Side-chain replacements in a nanobody against a nucleotidyltransferase domain protein

The target is a polymerase beta nucleotidyltransferase domain-containing protein from Xanthomonadaceae.

Target sequence: MDLEVIEAVLLKWARQEPIIAKIHLFGSRLRGDHRPDSDIDIAVELDLSAAPGVDFSDGFATFSRYSEHWEAELAQRLPIPVDLEFYHGPEETPILHAGLERSGKLIYEKFR

Starting nanobody, numbered sequentially rather than by an antibody scheme: EVQLVESGGGVVQPGGSLRLSCAASGFTVSSYLLSWVRQAPGKGPEWVSSIYGRNGNPYYADSVKGRFTISRDNSKNTLYLQMNSLRPEDTALYYCAREGVSLKGILRKSSQGTLVTVSS

Backbone model:
Amino acid sequence: MDLEVIEAVLLKWARQEPIIAKIHLFGSRLRGDHRPDSDIDIAVELDLSAAPGVDFSDGFATFSRYSEHWEAELAQRLPIPVDLEFYHGPEETPILHAGLERSGKLIYEKFR
Amino acid sequence: EVQLVESGGGVVQPGGSLRLSCAASGFTVSSYLLSWVRQAPGKGPEWVSSIYGRNGNPYYADSVKGRFTISRDNSKNTLYLQMNSLRPEDTALYYCAREGVSLKGILRKSSQGTLVTVSS
């Protein structure tokens, strides 16, 4: 499956989810060194102002509530599993941040 | 070389207690989001609890609130999960993880985990 088709599906999905602020593609599929059966690696940033209730965890609890449901929805739309990761900036998620700076691609931004 | 090593699991009767440990090396536990995740036999992974590095605030899945307490000891560079009033449904392999690693990514990267068995 072409990367462009994957991105189009992800963009359409993300637009339907008010609590998603940004989605970044990263990992082996973006670098081009993936196997055909490699997961699709996606970093998710949340808009907590759109989430129900109050999240005192700076987003991880909200991410954890929705991530399994989101992966299941995407499994109905893509033939390859999506692996969603919570990104919360360079201070709280510095390893993912470095990976995104090296080879990440922003594919969706809610407030743009 | 970042390492997380889980320990403290065992066999315990319903209503019993265990304290799990996650010894960290290669980073400071107070600087990162840290989590406990478990996988029961025949089930998918389940988030249990998290603690944020900056503010130290703990969070719990509804299924464990009031029974489990996440904490960390900076002098030992170790994350803990105190599990009280244990139930058979708490039987699982328990893993610790750093940052926003996905639930599946935690299971793929974690090689050991620590087994908790709650049975009479």

All structures and outcomes here are computed predictions, and none has been tested by experiment.

1. Does R98F+G100H improve binding to the target? Prediction: no, it is a regression. The binder trades a positive charge for an aromatic ring and gives up a flexible glycine. Neither this variant nor the starting design is placed reliably on the target, so contacts cannot explain the result. The start remains the baseline, the best design so far.

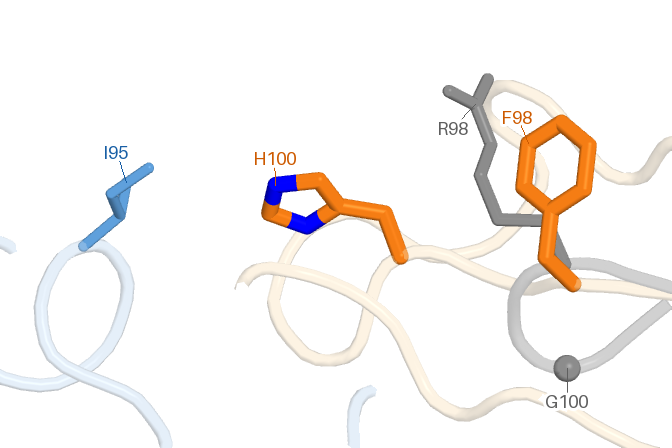
R98F+G100H near target I95, with the old binder laid onto the new pose, old side chains gray, new ones orange and target residues blue. Throughout, dashed lines are the polar contacts of just the one model drawn; the text goes by what most predictions agree on, which may be fewer bonds.

2. Where does G100H+V101K land relative to the baseline? Prediction: below it. The replacements add bulk and a positive charge to the binder's third hypervariable loop. The binding mode stays uncertain, leaving the cause open.

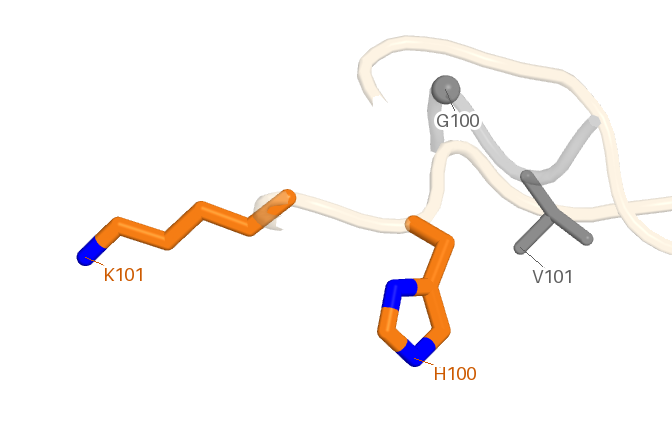
G100H+V101K, with the old binder laid onto the new pose and no target residue close enough to draw.

3. Is G53A+G105R a gain, a loss or neutral for binding? Prediction: a large gain. The binder now takes a well-defined position. Its R105 forms salt bridges with target D41, D83 and E85, while the backbone of its A53 hydrogen-bonds to target E92. Arginine plausibly suits these acidic strand residues, and alanine may steady its loop, but this step cannot divide the credit. Both join the baseline.

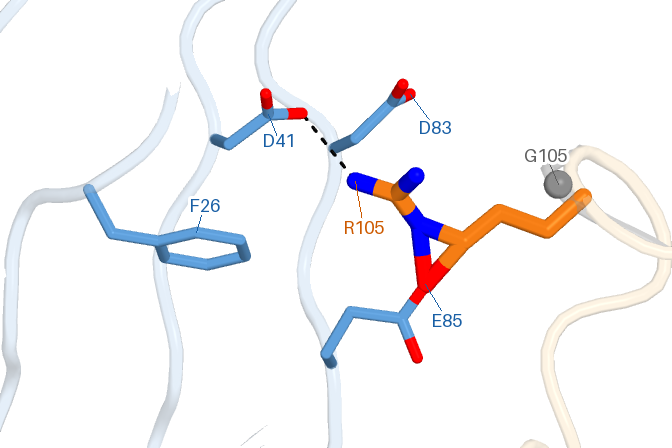
G105R with target F26, D41, D83 and E85.

4. Does L34M+V101I give better affinity than the baseline has? Prediction: yes, better affinity. Binder position 34 has no lasting target contact in either form. Position 101 rests against target helix residues F60 and F63 before and after. The larger isoleucine may fill that hydrophobic space better, though methionine could help from within the nanobody. Both are carried forward.

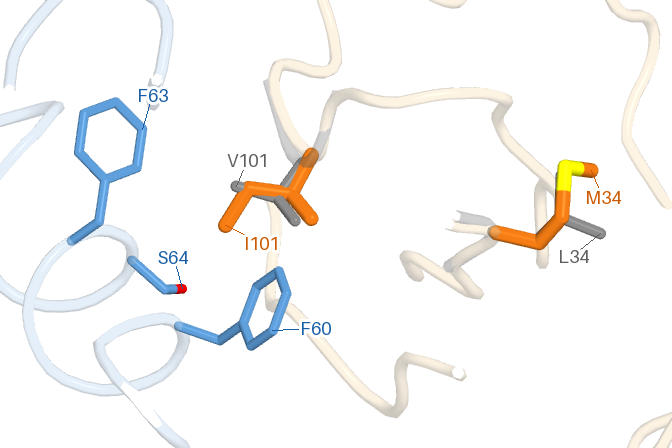
L34M+V101I with target F60, F63 and S64.

5. Would L33N strengthen the binder's grip? Prediction: no, it weakens the grip greatly. Binder L33 lies against target F60 and E92. Asparagine still touches F60 and hydrogen-bonds to the E92 backbone, but binder Y32, P45 and A53 lose their respective contacts with target P94, E68 and E92. A polar amide seems a poor substitute for leucine beside an aromatic ring.

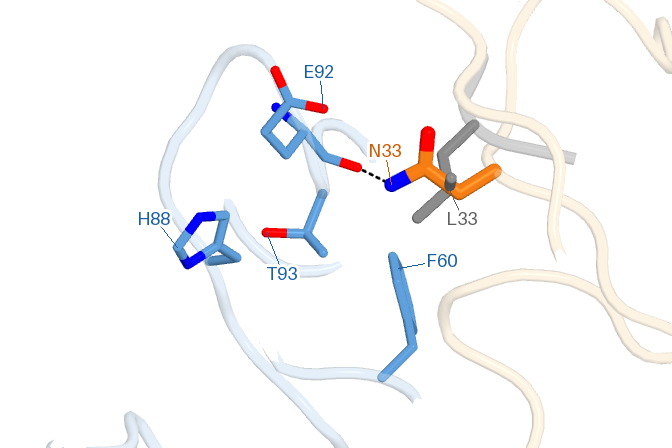
L33N with target F60, H88, E92 and T93.

6. Should R98L+E99L go into the affinity-maturation round? Prediction: no, it seems to undermine binding severely. In the baseline, binder R98 touches target I95, while binder E99 nestles against target T93, P94 and I95 and hydrogen-bonds to the backbone of I95 and L96. Leucine side chains cannot make those bonds, which may be why the variant has no reliable placement.

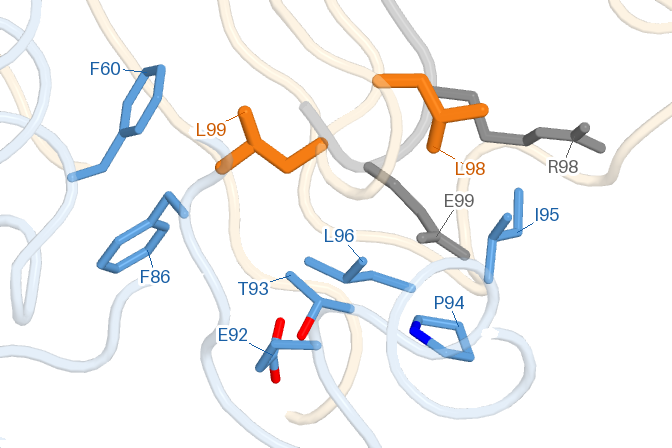
R98L+E99L with target F60, F86 and E92 through L96.

7. Does L33W+I101L represent an improvement in binding? Prediction: no, a regression. Binder W33 keeps target F60 and exchanges E92 for F86 and T93, while binder L101 keeps target F63 but loses F60. Binder S102 and R105 gain contacts with target D83, but binder K104 loses its salt bridge there. The bulky tryptophan may shift the interface, although its effect is not isolated.

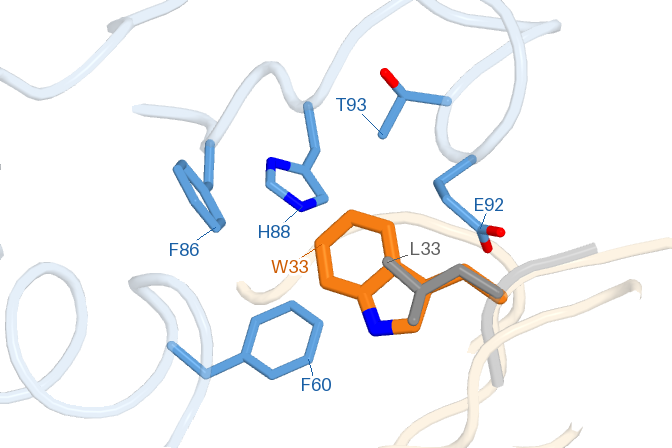
L33W with target F60, F86, H88, E92 and T93.

8. Where does R54Y+R108H stand against the baseline? Prediction: far below it. Binder R54 ordinarily forms a salt bridge with target E91, and binder R108 with target D39 and D83. With both replaced, the model finds no dependable arrangement. Losing two positive charges against an acidic surface is a likely cause, though the share of each is unknown.

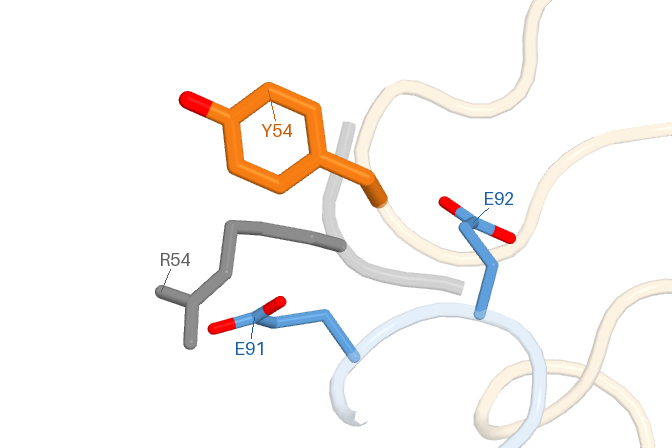
R54Y with target E91 and E92.

9. Which label fits S50Q for binding: gain, loss or neutral? Prediction: a large loss. Binder S50 sits against target F60. Glutamine keeps that contact and adds a hydrogen bond to the backbone of target S57, but binder Y52 loses target F60 and H88, and binder P45 loses target E68. The longer side chain probably crowds its neighbours, costing more than the new bond returns.

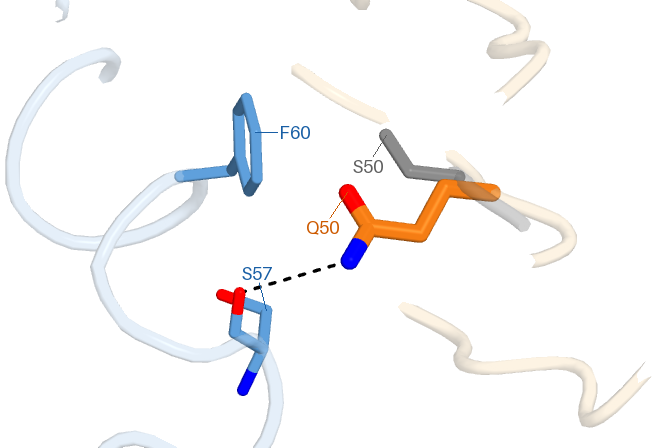
S50Q with target S57 and F60.

10. Does E99Q give the binder better affinity than the baseline? Prediction: no, much poorer affinity. Glutamine still touches target T93, but bonds to the backbone of F86 instead of I95 and L96. Binder R98 also leaves target I95, and binder K104 loses its salt bridges to target E71 and D83. Since size hardly changes, the target's backbone here appears to favor a charged hydrogen-bond acceptor.

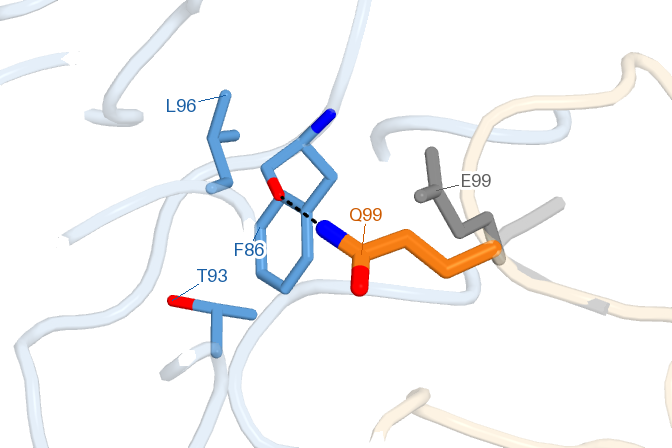
E99Q with target F86, T93 and L96, the old binder laid onto the new pose.

11. Would Y59R tighten the hold on the target? Prediction: no, binding stays roughly where it is. Binder Y59 lies along target S57, D58 and F60. Arginine keeps S57 and F60 and forms a salt bridge with D58, while binder R54 loses its packing against target E91. The changes may simply offset each other, and the baseline keeps tyrosine.

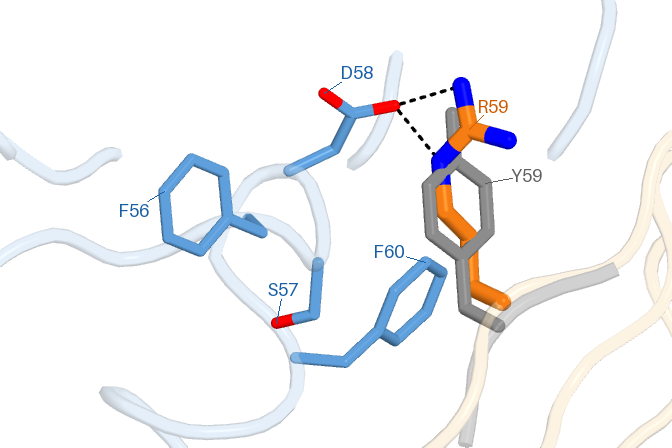
Y59R with target F56, S57, D58 and F60.

12. Should Y52L be included in affinity maturation? Prediction: yes, it seems to boost binding. Binder Y52 hydrogen-bonds to target D58 and H88 and touches D58, F60 and E92. Leucine retains only the packing against F60 and E92. A smaller nonpolar side chain may fit here well enough to outweigh the lost bonds. L52 enters the baseline.

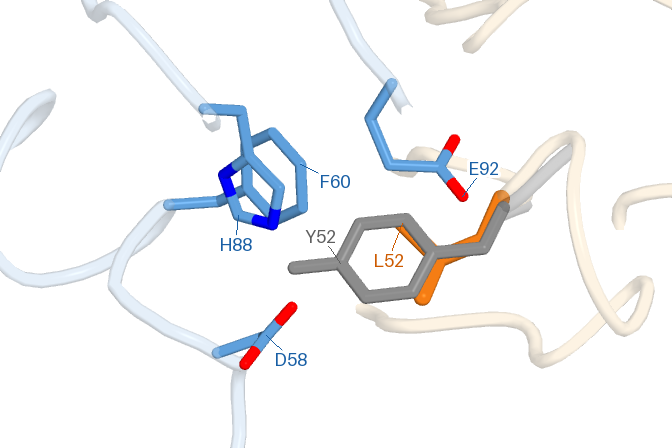
Y52L with target D58, F60, H88 and E92.

13. Is L33F+R105S an improvement in binding? Prediction: no, a regression. Binder F33 keeps target F60 and E92 but trades H88 for T93. Binder S105 only grazes target E85, giving up arginine's salt bridge to D41 and its contact with F26. Binder W47 also loses target S57 and S64. Either the lost charge or the added bulk could be responsible.

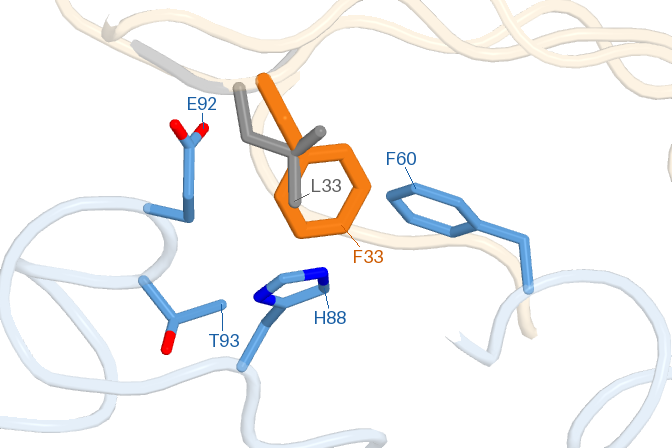
L33F with target F60, H88, E92 and T93.

14. Where does A53N+K104Y land relative to the baseline? Prediction: far below it. Binder N53 keeps its backbone bond to target E92 and adds a bond to the E91 backbone. Binder Y104 touches target E71 and D83 but cannot form lysine's salt bridges with them. The missing charge is a plausible cause, though asparagine may contribute.

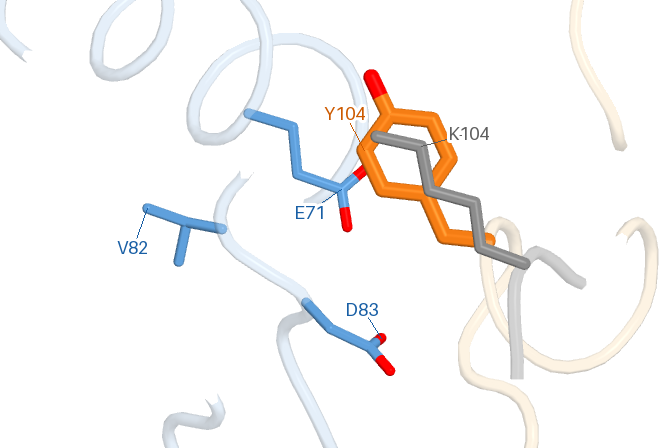
K104Y with target E71, V82 and D83.

15. Does I101L+K104R count as a gain, a loss or neutral for binding? Prediction: neutral. Binder L101 keeps target F63 and its backbone bond to target E85, but loses F60 and F86. Binder R104 keeps the salt bridge to target D83, exchanges E71 for D39 and bonds to the V82 backbone. Both replacements may be tolerated, or their effects may cancel. The baseline is unchanged.

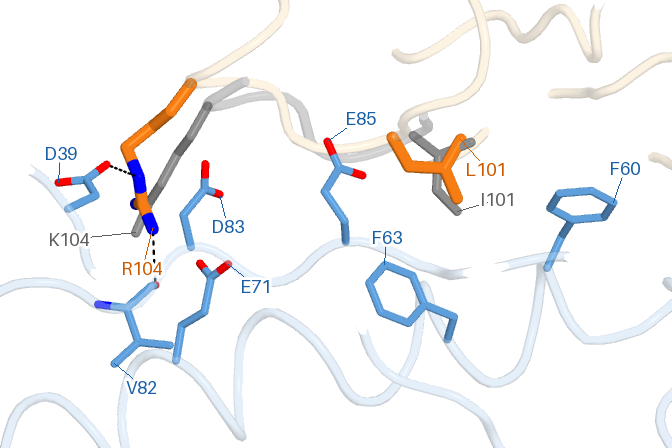
I101L+K104R with target D39, F60, F63, E71, V82, D83 and E85.

16. Does K104G offer better affinity than the baseline? Prediction: no, poorer affinity. Glycine makes no lasting contact where lysine pairs with target E71 and D83, and binder R54 loses its packing against target E91. This lone replacement suggests that a long, positive side chain helps here, although glycine's flexibility could also matter.

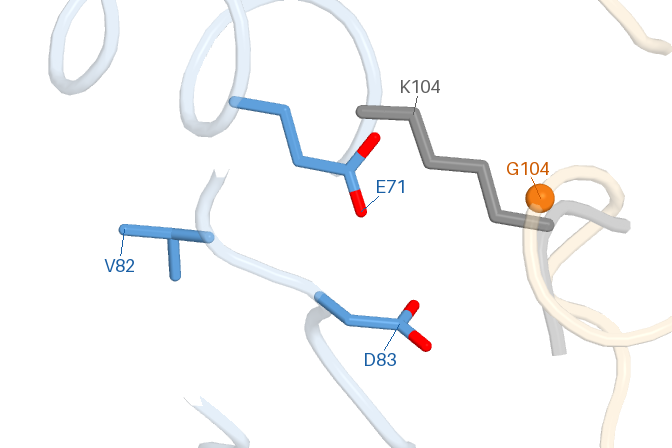
K104G with target E71, V82 and D83.

The best design overall is the baseline from step 12, carrying L34M+Y52L+G53A+V101I+G105R. It has a confidently modelled interface and is predicted to bind far better than the start.

Final sequence: EVQLVESGGGVVQPGGSLRLSCAASGFTVSSYLMSWVRQAPGKGPEWVSSILARNGNPYYADSVKGRFTISRDNSKNTLYLQMNSLRPEDTALYYCAREGISLKRILRKSSQGTLVTVSS

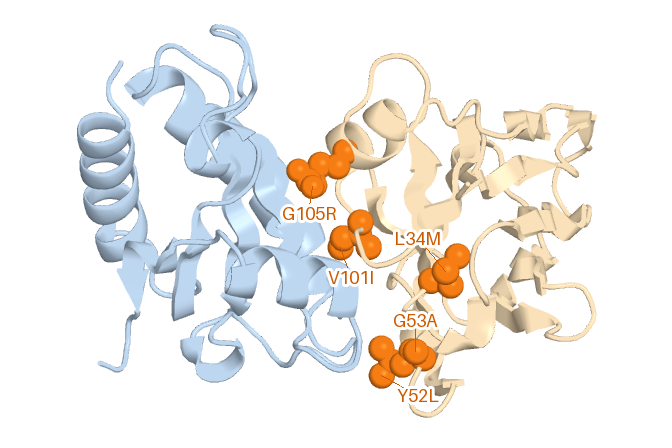
The whole final complex, with the target pale blue, the binder pale orange and side chains that differ from the start as orange spheres.

What, then, does this target want from a binder? The predictions favor a nonpolar centre around target F60 and F63, met by leucines at binder positions 33 and 52 and isoleucine at 101. Binder W47 and Y59 also cover F60, with arginine tolerated at 59, while the small serine at 50 is preferred to glutamine.

Around that centre, they favor long, positive side chains: binder R54 facing target E91, and binder K104, R105 and R108 facing the acidic patch of target D39, D41, E71, D83 and E85. Binder position 99 is the exception, where glutamate holds the backbone of target I95 and L96. Binder A53 adds a backbone bond to target E92.

The predictions argue against neutralizing binder E99, removing those positive charges, or placing asparagine at 33 or glutamine at 50. Aromatic rings at 33 also look unfavorable, although that evidence, like that for positions 53, 54, 101, 105 and 108, comes only from paired replacements. In these models, a new hydrogen bond is worth little if the surrounding contacts give way.